The target is a toxin from a bacterium of the Terrabacteria group. The binder, an antibody Fv, meets it at a site made mostly of strands, with neighbouring helices and loops.

Target sequence: MEIFGSARKHGIADLDIAHAVDHAMAAGEQDDGKVVYLGPDRAGNMLEVVSVLRDDGTEIVIHAMWMRRIYETYLPDKGDTDG

Starting Fv: VH: EVQLVESGGGLVKPGGSLRLSCAASGFTFSDYNMHWVRQTPEKRLEWVATIKADDGSTYFPDSVKGRFTISRDNAKNSLYLQMNSLRAEDTAVYYCARNLIKKGYINNYTMDVWGQGTTVTVSS VL: DIVMTQTPLSLSVTPGQPASISCKSSQRVQVGKDFNFLNWYLQKPGQSPQLLIYYGSKRFSGVPDRFSGSGSGTDFTLKISRVEAEDVGVYYCMQSLRPPLTFGGGTKVEIK

Backbone model:
């Protein structure tokens, strides 16, 4: 996994981006083929991380920021550990 | 309780047209992506169409693309499938299905609620 | 298209015994480390399909814990730890990652 400069523009550290991807609570594809991860940084703050999958299988993170509230519906409820 | 009820099935000749309806109740219909899935006489399940709730985008397999149209009327809590140029291989039980994940920018095409189905028979 | 291949085509199981169904995809249906876009559905006789498992291993609400899904990438398994009479029907896997959405051919489970 590589991290581009565009992914750092919101001040999220590379290790926190990697942590959020590795511990993602939700993930999937967008219609344009980009991949989205919703996961915690090392302090437990929820991030949204966007990546592009290259033809050689390399995943490149192009965007990372604190998770926007519109994405909360993709997360499991607090009382629902296995839905 | 969440319910989906299909209607509009019947017997139709090859080349004919049929419009299926799906009445939704018990949930906020406008929040959910919706699907049509058919089951052939051989009991194979085939995805037929998807309509997205957020932008109205539609998706079809090559087998029905250009012949079938999916639409929705959020004010009536209704989903529709317009089937044109029907062929014998379109004979199936047609189910409408709700997507588990609400509308948004992350796709997961999991179908958590299915209707009871409506039968379409295409025969001379 | 992502082709989904189920085995076996049918199972005849003594009540109380385990059952195992395999599903293989022609392409990866996994995003990241843990997100497998693989569903399992059960169609009981005379009924429409019902969701059992999504994300490869997550039980849908109300599904008994004797049902478990496992696997990743392209190879997935549904297990029933102790088959009951109500578990009779046809089981289908489906990839939920991207259109065209594709189902396995089905596995019929019967009680002997």
């Amino acid at each position: 996994m590589e991290i581009f400069g565009s992914a750092r523009k919101h001040g999220i550290a590379d290790l926190d981006i990697a942590h959020a991807v590795d511990h993602a609570m939700a993930a999937g594809e967008q219609d344009d083929g980009k991949v989205v991860y919703l996961g915690p940084d090392r302090a437990g703050n929820m991030l949204e991380v966007v990546s592009v999958l290259r033809d050689d299988g390399t995943e490149i993170v192009i965007h990372a920021m604190w998770m926007r509230r519109i994405y909360e519906t993709y997360l499991p409820d607090k009382g629902d550990t296995d839905g | 309780e969440v319910q989906l009820v299909e209607s509009g099935g019947g017997l139709v000749k090859p080349g004919g047209s049929l419009r299926l309806s799906c009445a939704a109740s018990g949930f906020t219909f406008s929040d959910y992506n919706m699907h049509w899935v058919r089951q052939t006489p051989e009991k194979r399940l085939e995805w037929v169409a998807t309509i997205k709730a957020d932008d109205g985008s539609t998706y079809f397999p090559d087998s029905v693309k250009g012949r079938f149209t999916i639409s929705r009327d959020n004010a009536k809590n209704s989903l529709y499938l317009q089937m044109n140029s029907l062929r014998a291989e379109d004979t199936a039980v047609y189910y409408c299905a709700r997507n588990l994940i609400k509308k948004g920018y992350i796709n997961n095409y999991t179908m958590d609620v299915w209707g009871q189905g409506t039968t379409v028979t295409v025969s001379s | 298209d992502i082709v989904m291949t189920q085995t076996p085509l049918s199972l005849s199981v003594t009540p109380g015994q385990p059952a195992s169904i395999s599903c293989k995809s022609s392409q990866r249906v996994q995003v990241g480390k843990d997100f497998n876009f693989l569903n399992w559905y059960l169609q009981k006789p005379g009924q429409s399909p019902q969701l059992l498992i999504y994300y490869g291993s997550k039980r849908f609400s109300g599904v008994p814990d004797r049902f478990s899904g496992s696997g990743s990438g392209t190879d997935f398994t549904l297990k029933i730890s102790r088959v009951e009479a109500e578990d009779v029907g046809v089981y289908y896997c489906m990839q939920s990652l991207r259109p065209p959405l594709t189902f396995g051919g089905g596995t019929k489970v019967e009680i002997k």

The site runs from Asp22 through Ala24 to Asp31, and includes Val35 to Leu38 and the helical Ile70, Tyr71, Thr73 and Tyr74. Antibody residues are marked heavy-chain or light-chain and numbered sequentially along each chain; unmarked residues belong to the target. All structures and changes in binding here are computed, not measured. Each mutant is compared with the parent, the best design so far.

Is the light-chain V31I/Y55S mutant a poorer binder than the starting design? No, it is predicted to bind better, and becomes the parent. Light-chain Val31 rested against Tyr37, and the larger isoleucine also reaches Gly28 and Val35. Light-chain Tyr55 only grazed Ala27, and serine makes no lasting contact. Fuller hydrophobic coverage of the strands may help, but neither mutation is tested alone.

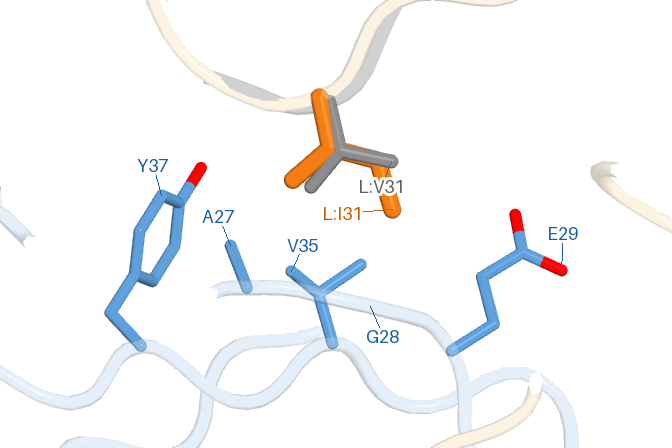
Light-chain V31I near Gly28, Val35 and Tyr37, with the old side chain gray, the new one orange and target residues blue. Dashes in these pictures mark polar contacts in a single prediction; the text counts only contacts that most of the models share.

What does heavy-chain N107Y with light-chain K33E do to target engagement? It probably weakens it greatly. Heavy-chain Asn107 paired backbones with Glu29 and hydrogen-bonded to Asp31, while light-chain Lys33 formed a salt bridge with Asp22. The mutant cannot be placed reliably, so crowding by tyrosine and repulsion between acids are only possibilities.

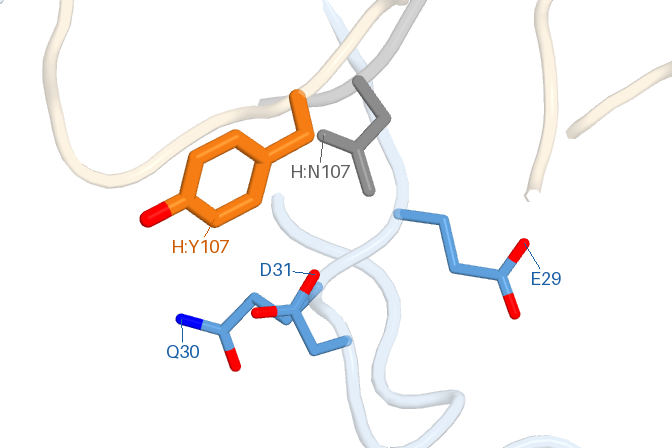
Heavy-chain N107Y beside Glu29, Gln30 and Asp31.

If the binder carried heavy-chain Y105R and light-chain F35Y, would binding get stronger? No, it is predicted to weaken sharply. Heavy-chain Tyr105 lay against Ile70 and Tyr71, and light-chain Phe35 covered Ala24 to Ala27. Both mutations bring more polar groups to largely nonpolar patches, but no trustworthy structure emerges to show which matters.

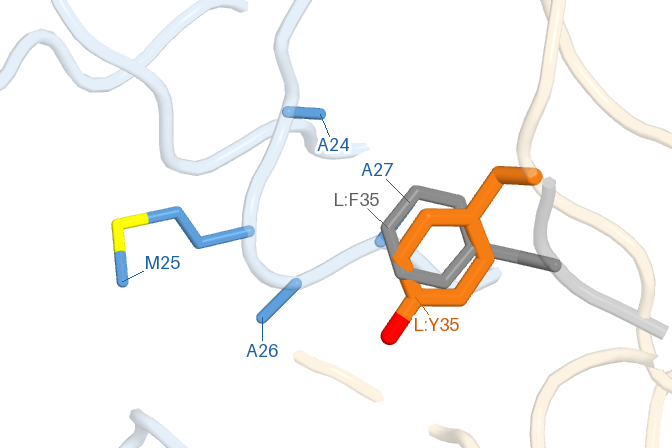
Light-chain F35Y beside Ala24 to Ala27.

Would you expect heavy-chain K103G to loosen the binder's hold? No, the modelled hold tightens, and the mutation is carried forward. The lysine had no stable contact, and glycine merely brushes Tyr74. Nearby, however, heavy-chain Gly104 gains a backbone hydrogen bond to Tyr74, and heavy-chain Tyr105 trades Ile70 for Gln30 and Val36. Glycine permits backbone angles that other residues resist, which may let this loop, CDR-H3, settle better.

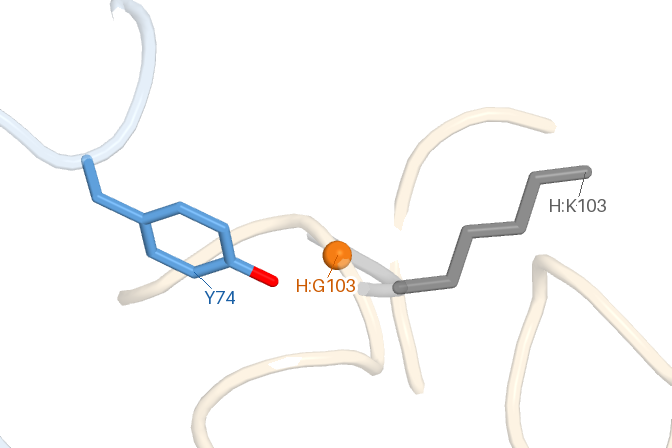
Heavy-chain K103G near Tyr74.

Heavy-chain K102M/Y105N: keep or toss? Either, as predicted binding is about the same, and the parent stays. Heavy-chain Met102 loses the lysine's faint touch on Tyr74. Heavy-chain Asn105 gives up the tyrosine's broad packing and hydrogen bonds to Glu48 and Arg68, but bonds to Tyr71 and keeps the backbone bond to Tyr74. The ring therefore seems dispensable.

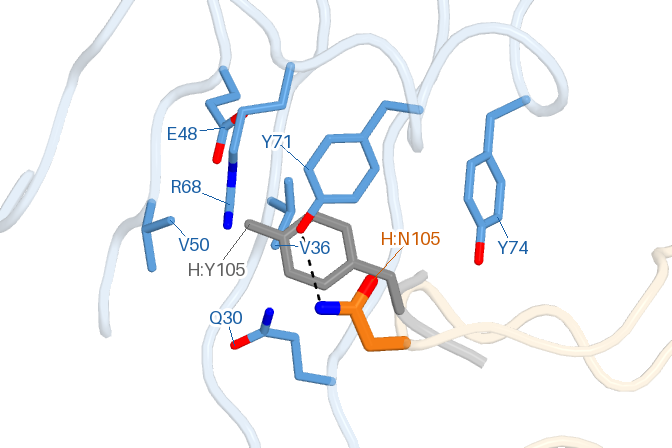
Heavy-chain Y105N among Glu48, Arg68, Tyr71 and Tyr74.

Does light-chain G32L/L97F improve binding? No, computed binding is far worse. Light-chain Gly32 skimmed Tyr37, whereas leucine presses against Met1 and Glu59; light-chain Phe97 meets Glu29 as its predecessor did. The antibody shifts, losing hydrogen bonds to Asp22, Arg68 and Tyr74. Added bulk at either position could be displacing it.

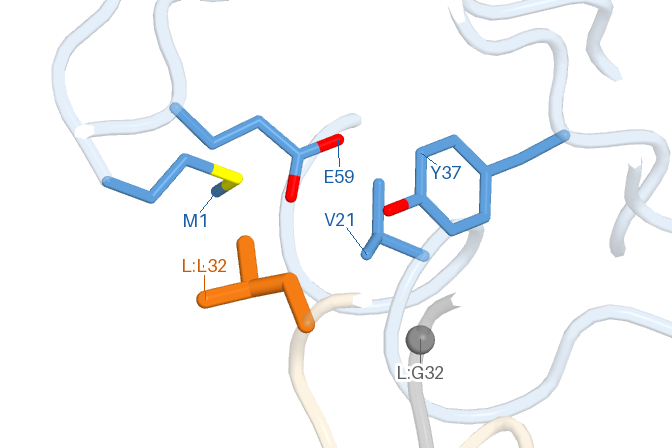
Light-chain G32L with Met1, Val21, Tyr37 and Glu59.

Is the light-chain R98Y mutant a poorer binder than the parent? Yes, it is predicted to be much poorer. The arginine formed a salt bridge with Glu29, which neutral tyrosine cannot replace. The mutant's placement is uncertain, but this lone mutation suggests that the charge pair matters.

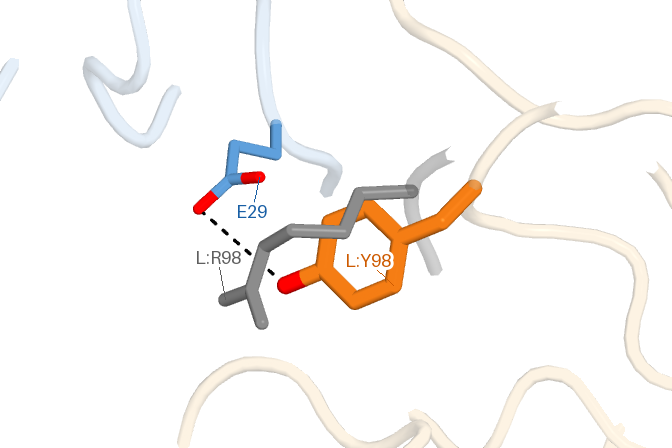
Light-chain R98Y beside Glu29.

How would heavy-chain N107R with light-chain R98N affect engagement? The prediction is much weaker engagement. The mutations remove the asparagine that bonded to Glu29 and Asp31 and the arginine that paired with Glu29. A new arginine on the heavy chain apparently does not compensate, though there is no dependable structure to inspect.

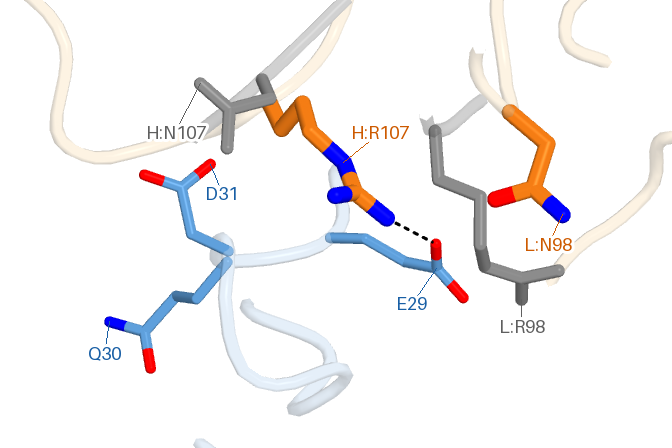
Heavy-chain N107R and light-chain R98N around Glu29, Gln30 and Asp31.

If the binder carried heavy-chain Y59K/Y105L, would binding get stronger? Yes, it is predicted to, and both mutations join the parent. Heavy-chain Lys59 replaces a hydrogen bond to Asp31 with a salt bridge, alongside that of heavy-chain Lys52. Heavy-chain Leu105 drops the tyrosine's bonds to Glu48 and Arg68 and nestles against Ile70, Tyr71 and Tyr74. Better charge matching, a neater hydrophobic fit or both could account for the gain.

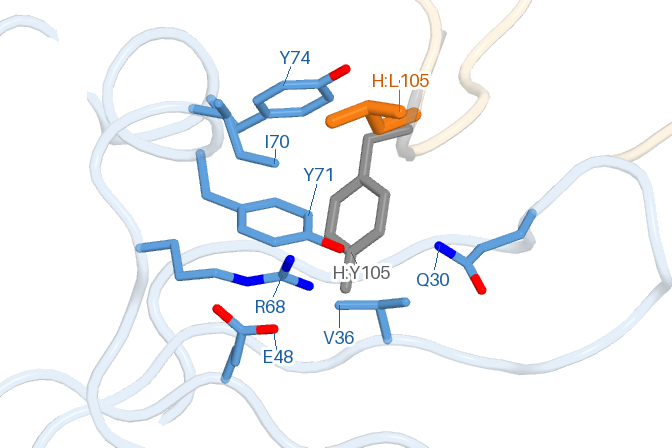
Heavy-chain Y105L among Glu48, Arg68, Ile70, Tyr71 and Tyr74.

Would you expect heavy-chain G103A to loosen the hold? Yes, the computed hold loosens. Alanine, like glycine, hardly reaches Tyr74, but heavy-chain Gly104 loses its backbone bond to that residue and heavy-chain Leu105 leaves Ile70. Even a methyl group seems to disturb the loop's shape.

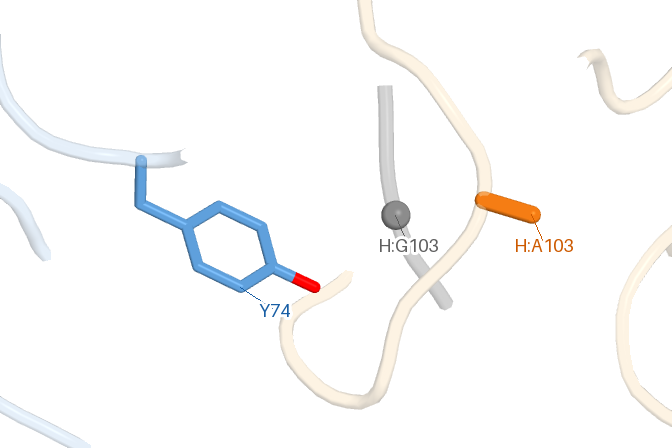
Heavy-chain G103A near Tyr74.

Light-chain I31L: keep or toss? Toss, because predicted binding worsens. Leucine retains Gly28, Val35 and Tyr37 and adds Ala27, yet light-chain Lys33 loses its salt bridge and hydrogen bond to Asp22, and heavy-chain Ile106 its backbone bond to Tyr74. Moving the side chain's branch point may preserve local packing at the expense of polar contacts elsewhere.

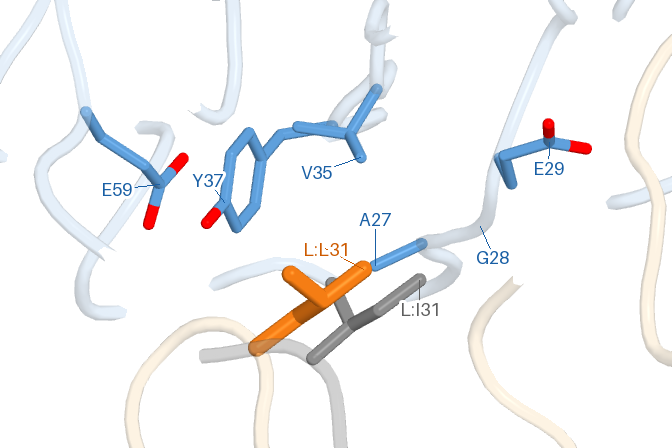
Light-chain I31L beside Ala27, Gly28, Val35 and Tyr37.

Does heavy-chain I106Y improve binding? No, modelled binding gets worse. Isoleucine bridged strands and helix, touching Gly28, Val36, Leu38, Tyr71 and Tyr74. Tyrosine loses Leu38 and Tyr71, reaching Ala27 and Gly83 instead, and the antibody moves, with light-chain contacts to Tyr37 lost. The ring is probably too large for this niche.

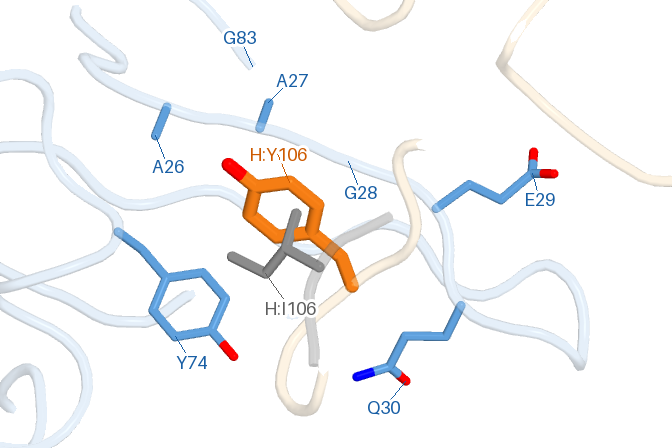
Heavy-chain I106Y with Ala27, Gly28, Tyr74 and Gly83.

Is the light-chain G32S mutant a poorer binder than the parent? Yes, it is predicted to be poorer. Glycine's backbone hydrogen bond to Tyr37 gives way to a glancing contact, and neighbouring light-chain Lys33 lets go of Asp22. CDR-L1 may need glycine here to present both residues properly.

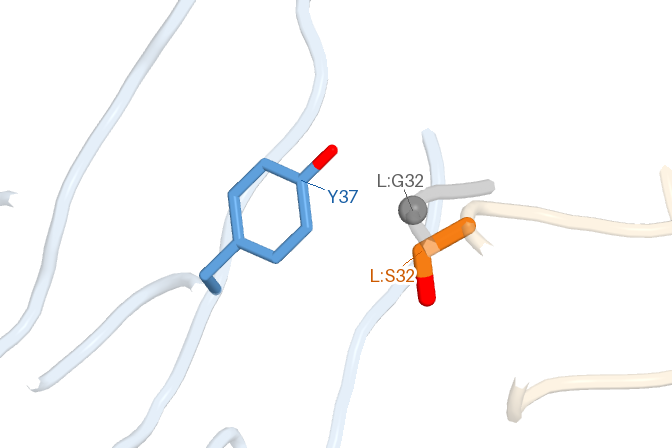
Light-chain G32S beside Tyr37.

What consequence does heavy-chain G104I/N107R have for engagement? Far weaker engagement is expected. Heavy-chain Ile104 keeps the backbone bond to Tyr74. Heavy-chain Arg107 keeps the backbone pairing with Glu29 and adds a salt bridge to it, but loses the hydrogen bond to Asp31, while light-chain Gly32 loses its bond to Tyr37. Either mutation could be responsible, and these contacts do not readily explain so large a drop.

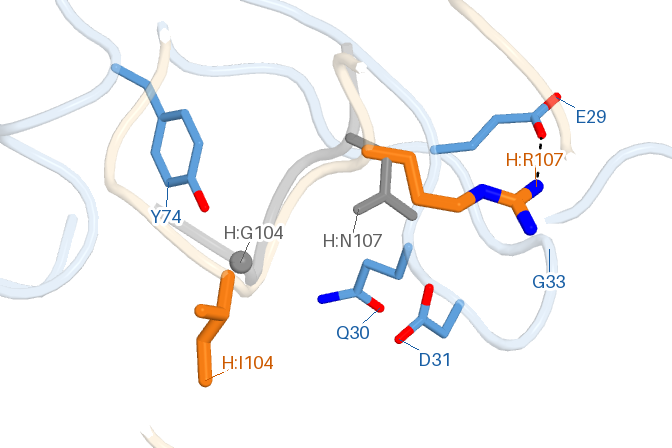
Heavy-chain G104I/N107R with Glu29, Gln30, Asp31 and Tyr74.

With heavy-chain L105V/N107E, would binding get stronger? No, it is computed to weaken greatly. Heavy-chain Val105 retains only Tyr71 of leucine's helical partners. Heavy-chain Glu107 loses the asparagine's hydrogen bonds and just grazes Gly28 and Glu29, and heavy-chain Lys52 loses its salt bridge to Asp31. An acid near Glu29 and Asp31 is plausibly repelled, though the shorter valine may share the blame.

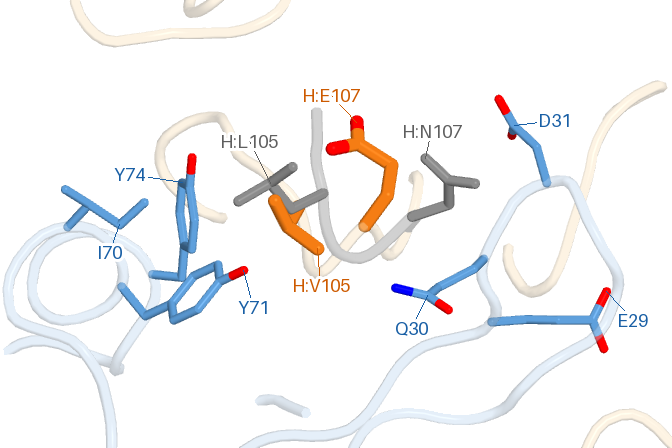
Heavy-chain L105V/N107E with Glu29, Asp31, Ile70, Tyr71 and Tyr74.

Would you expect heavy-chain N107H with light-chain F35Y to loosen the hold? Yes, the predicted hold is far looser. Histidine puts a ring where a small amide bonded to Glu29 and Asp31, and tyrosine adds a hydroxyl to the ring that covered Ala24 to Ala27. No reliable binding arrangement results, and the two effects cannot be separated.

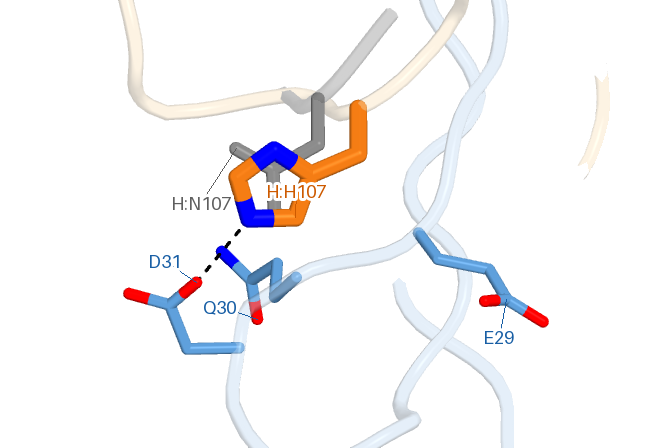
Heavy-chain N107H beside Glu29, Gln30 and Asp31.

Heavy-chain G103V: keep or toss? Toss, as modelled binding declines. Valine brushes Tyr74 just as glycine did, so the contacts offer no explanation. With lysine and alanine also trailing glycine, backbone freedom is a reasonable inference.

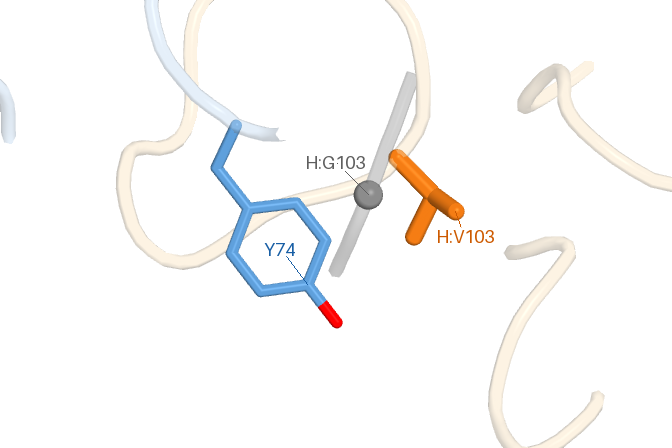
Heavy-chain G103V near Tyr74.

Does heavy-chain N107K improve binding? No, predicted binding is much worse. Lysine gains a salt bridge to Asp31 but forfeits the hydrogen bonds to Glu29's backbone. Heavy-chain Lys52 loses its own bridge to Asp31, and heavy-chain Leu105 loses its Ile70 contact and its bond to Tyr74. Precise hydrogen-bond geometry seems to count for more here than complementary charge.

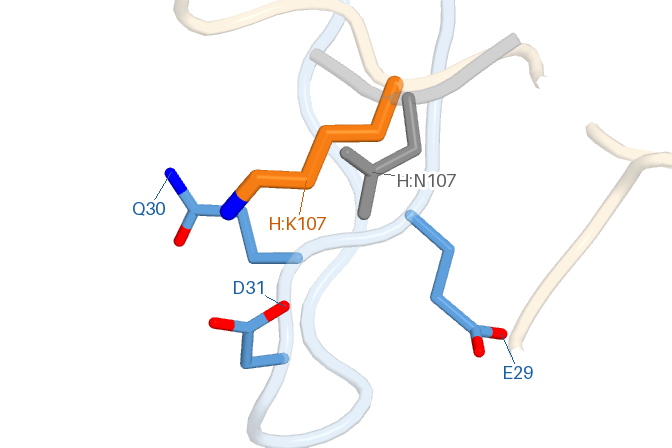
Heavy-chain N107K beside Glu29, Gln30 and Asp31.

The best design overall carries heavy-chain Y59K/K103G/Y105L and light-chain V31I/Y55S. It is predicted to bind far better than the starting Fv, with a confidently modelled interface.

Final Fv: VH: EVQLVESGGGLVKPGGSLRLSCAASGFTFSDYNMHWVRQTPEKRLEWVATIKADDGSTKFPDSVKGRFTISRDNAKNSLYLQMNSLRAEDTAVYYCARNLIKGGLINNYTMDVWGQGTTVTVSS VL: DIVMTQTPLSLSVTPGQPASISCKSSQRVQIGKDFNFLNWYLQKPGQSPQLLIYSGSKRFSGVPDRFSGSGSGTDFTLKISRVEAEDVGVYYCMQSLRPPLTFGGGTKVEIK

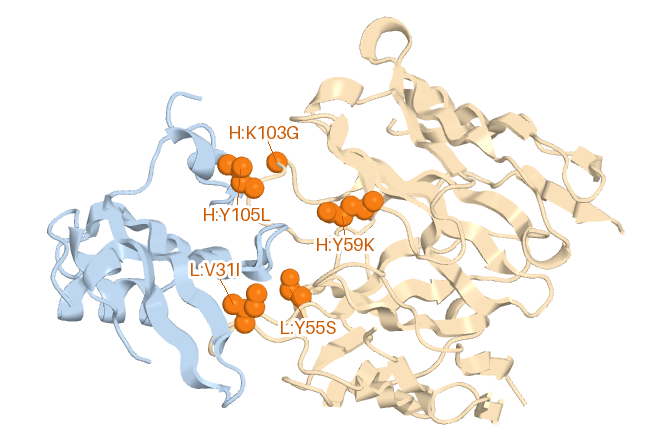
The whole final complex, with the target pale blue, the binder pale orange and side chains that differ from the start as orange spheres.

So what does this target want from a binder? At its acidic residues, the predictions favor positive partners: heavy-chain Lys52 and Lys59 for Asp31, light-chain Arg98 for Glu29, and light-chain Lys33 for Asp22. At heavy-chain position 107, however, they favor a small, neutral asparagine that bonds to Glu29's backbone and to Asp31. Every mutant replacing it fares far worse, although only lysine is tested alone.

On the nonpolar surfaces, they favor medium-sized aliphatic side chains: heavy-chain Leu105 on the helix, where there is some latitude, heavy-chain Ile106 between helix and strands, and light-chain Ile31 over Val35 and Tyr37. Light-chain Phe35 and Phe37 cover the target's Ala24 to Gly28. Glycine is preferred at heavy-chain position 103 and light-chain position 32, apparently supporting backbone bonds to Tyr74 and Tyr37. The predictions argue against adding side chains at those glycines, putting a bulky ring at heavy-chain position 106, removing the positive partner of Glu29, or facing the target's acids with more acid.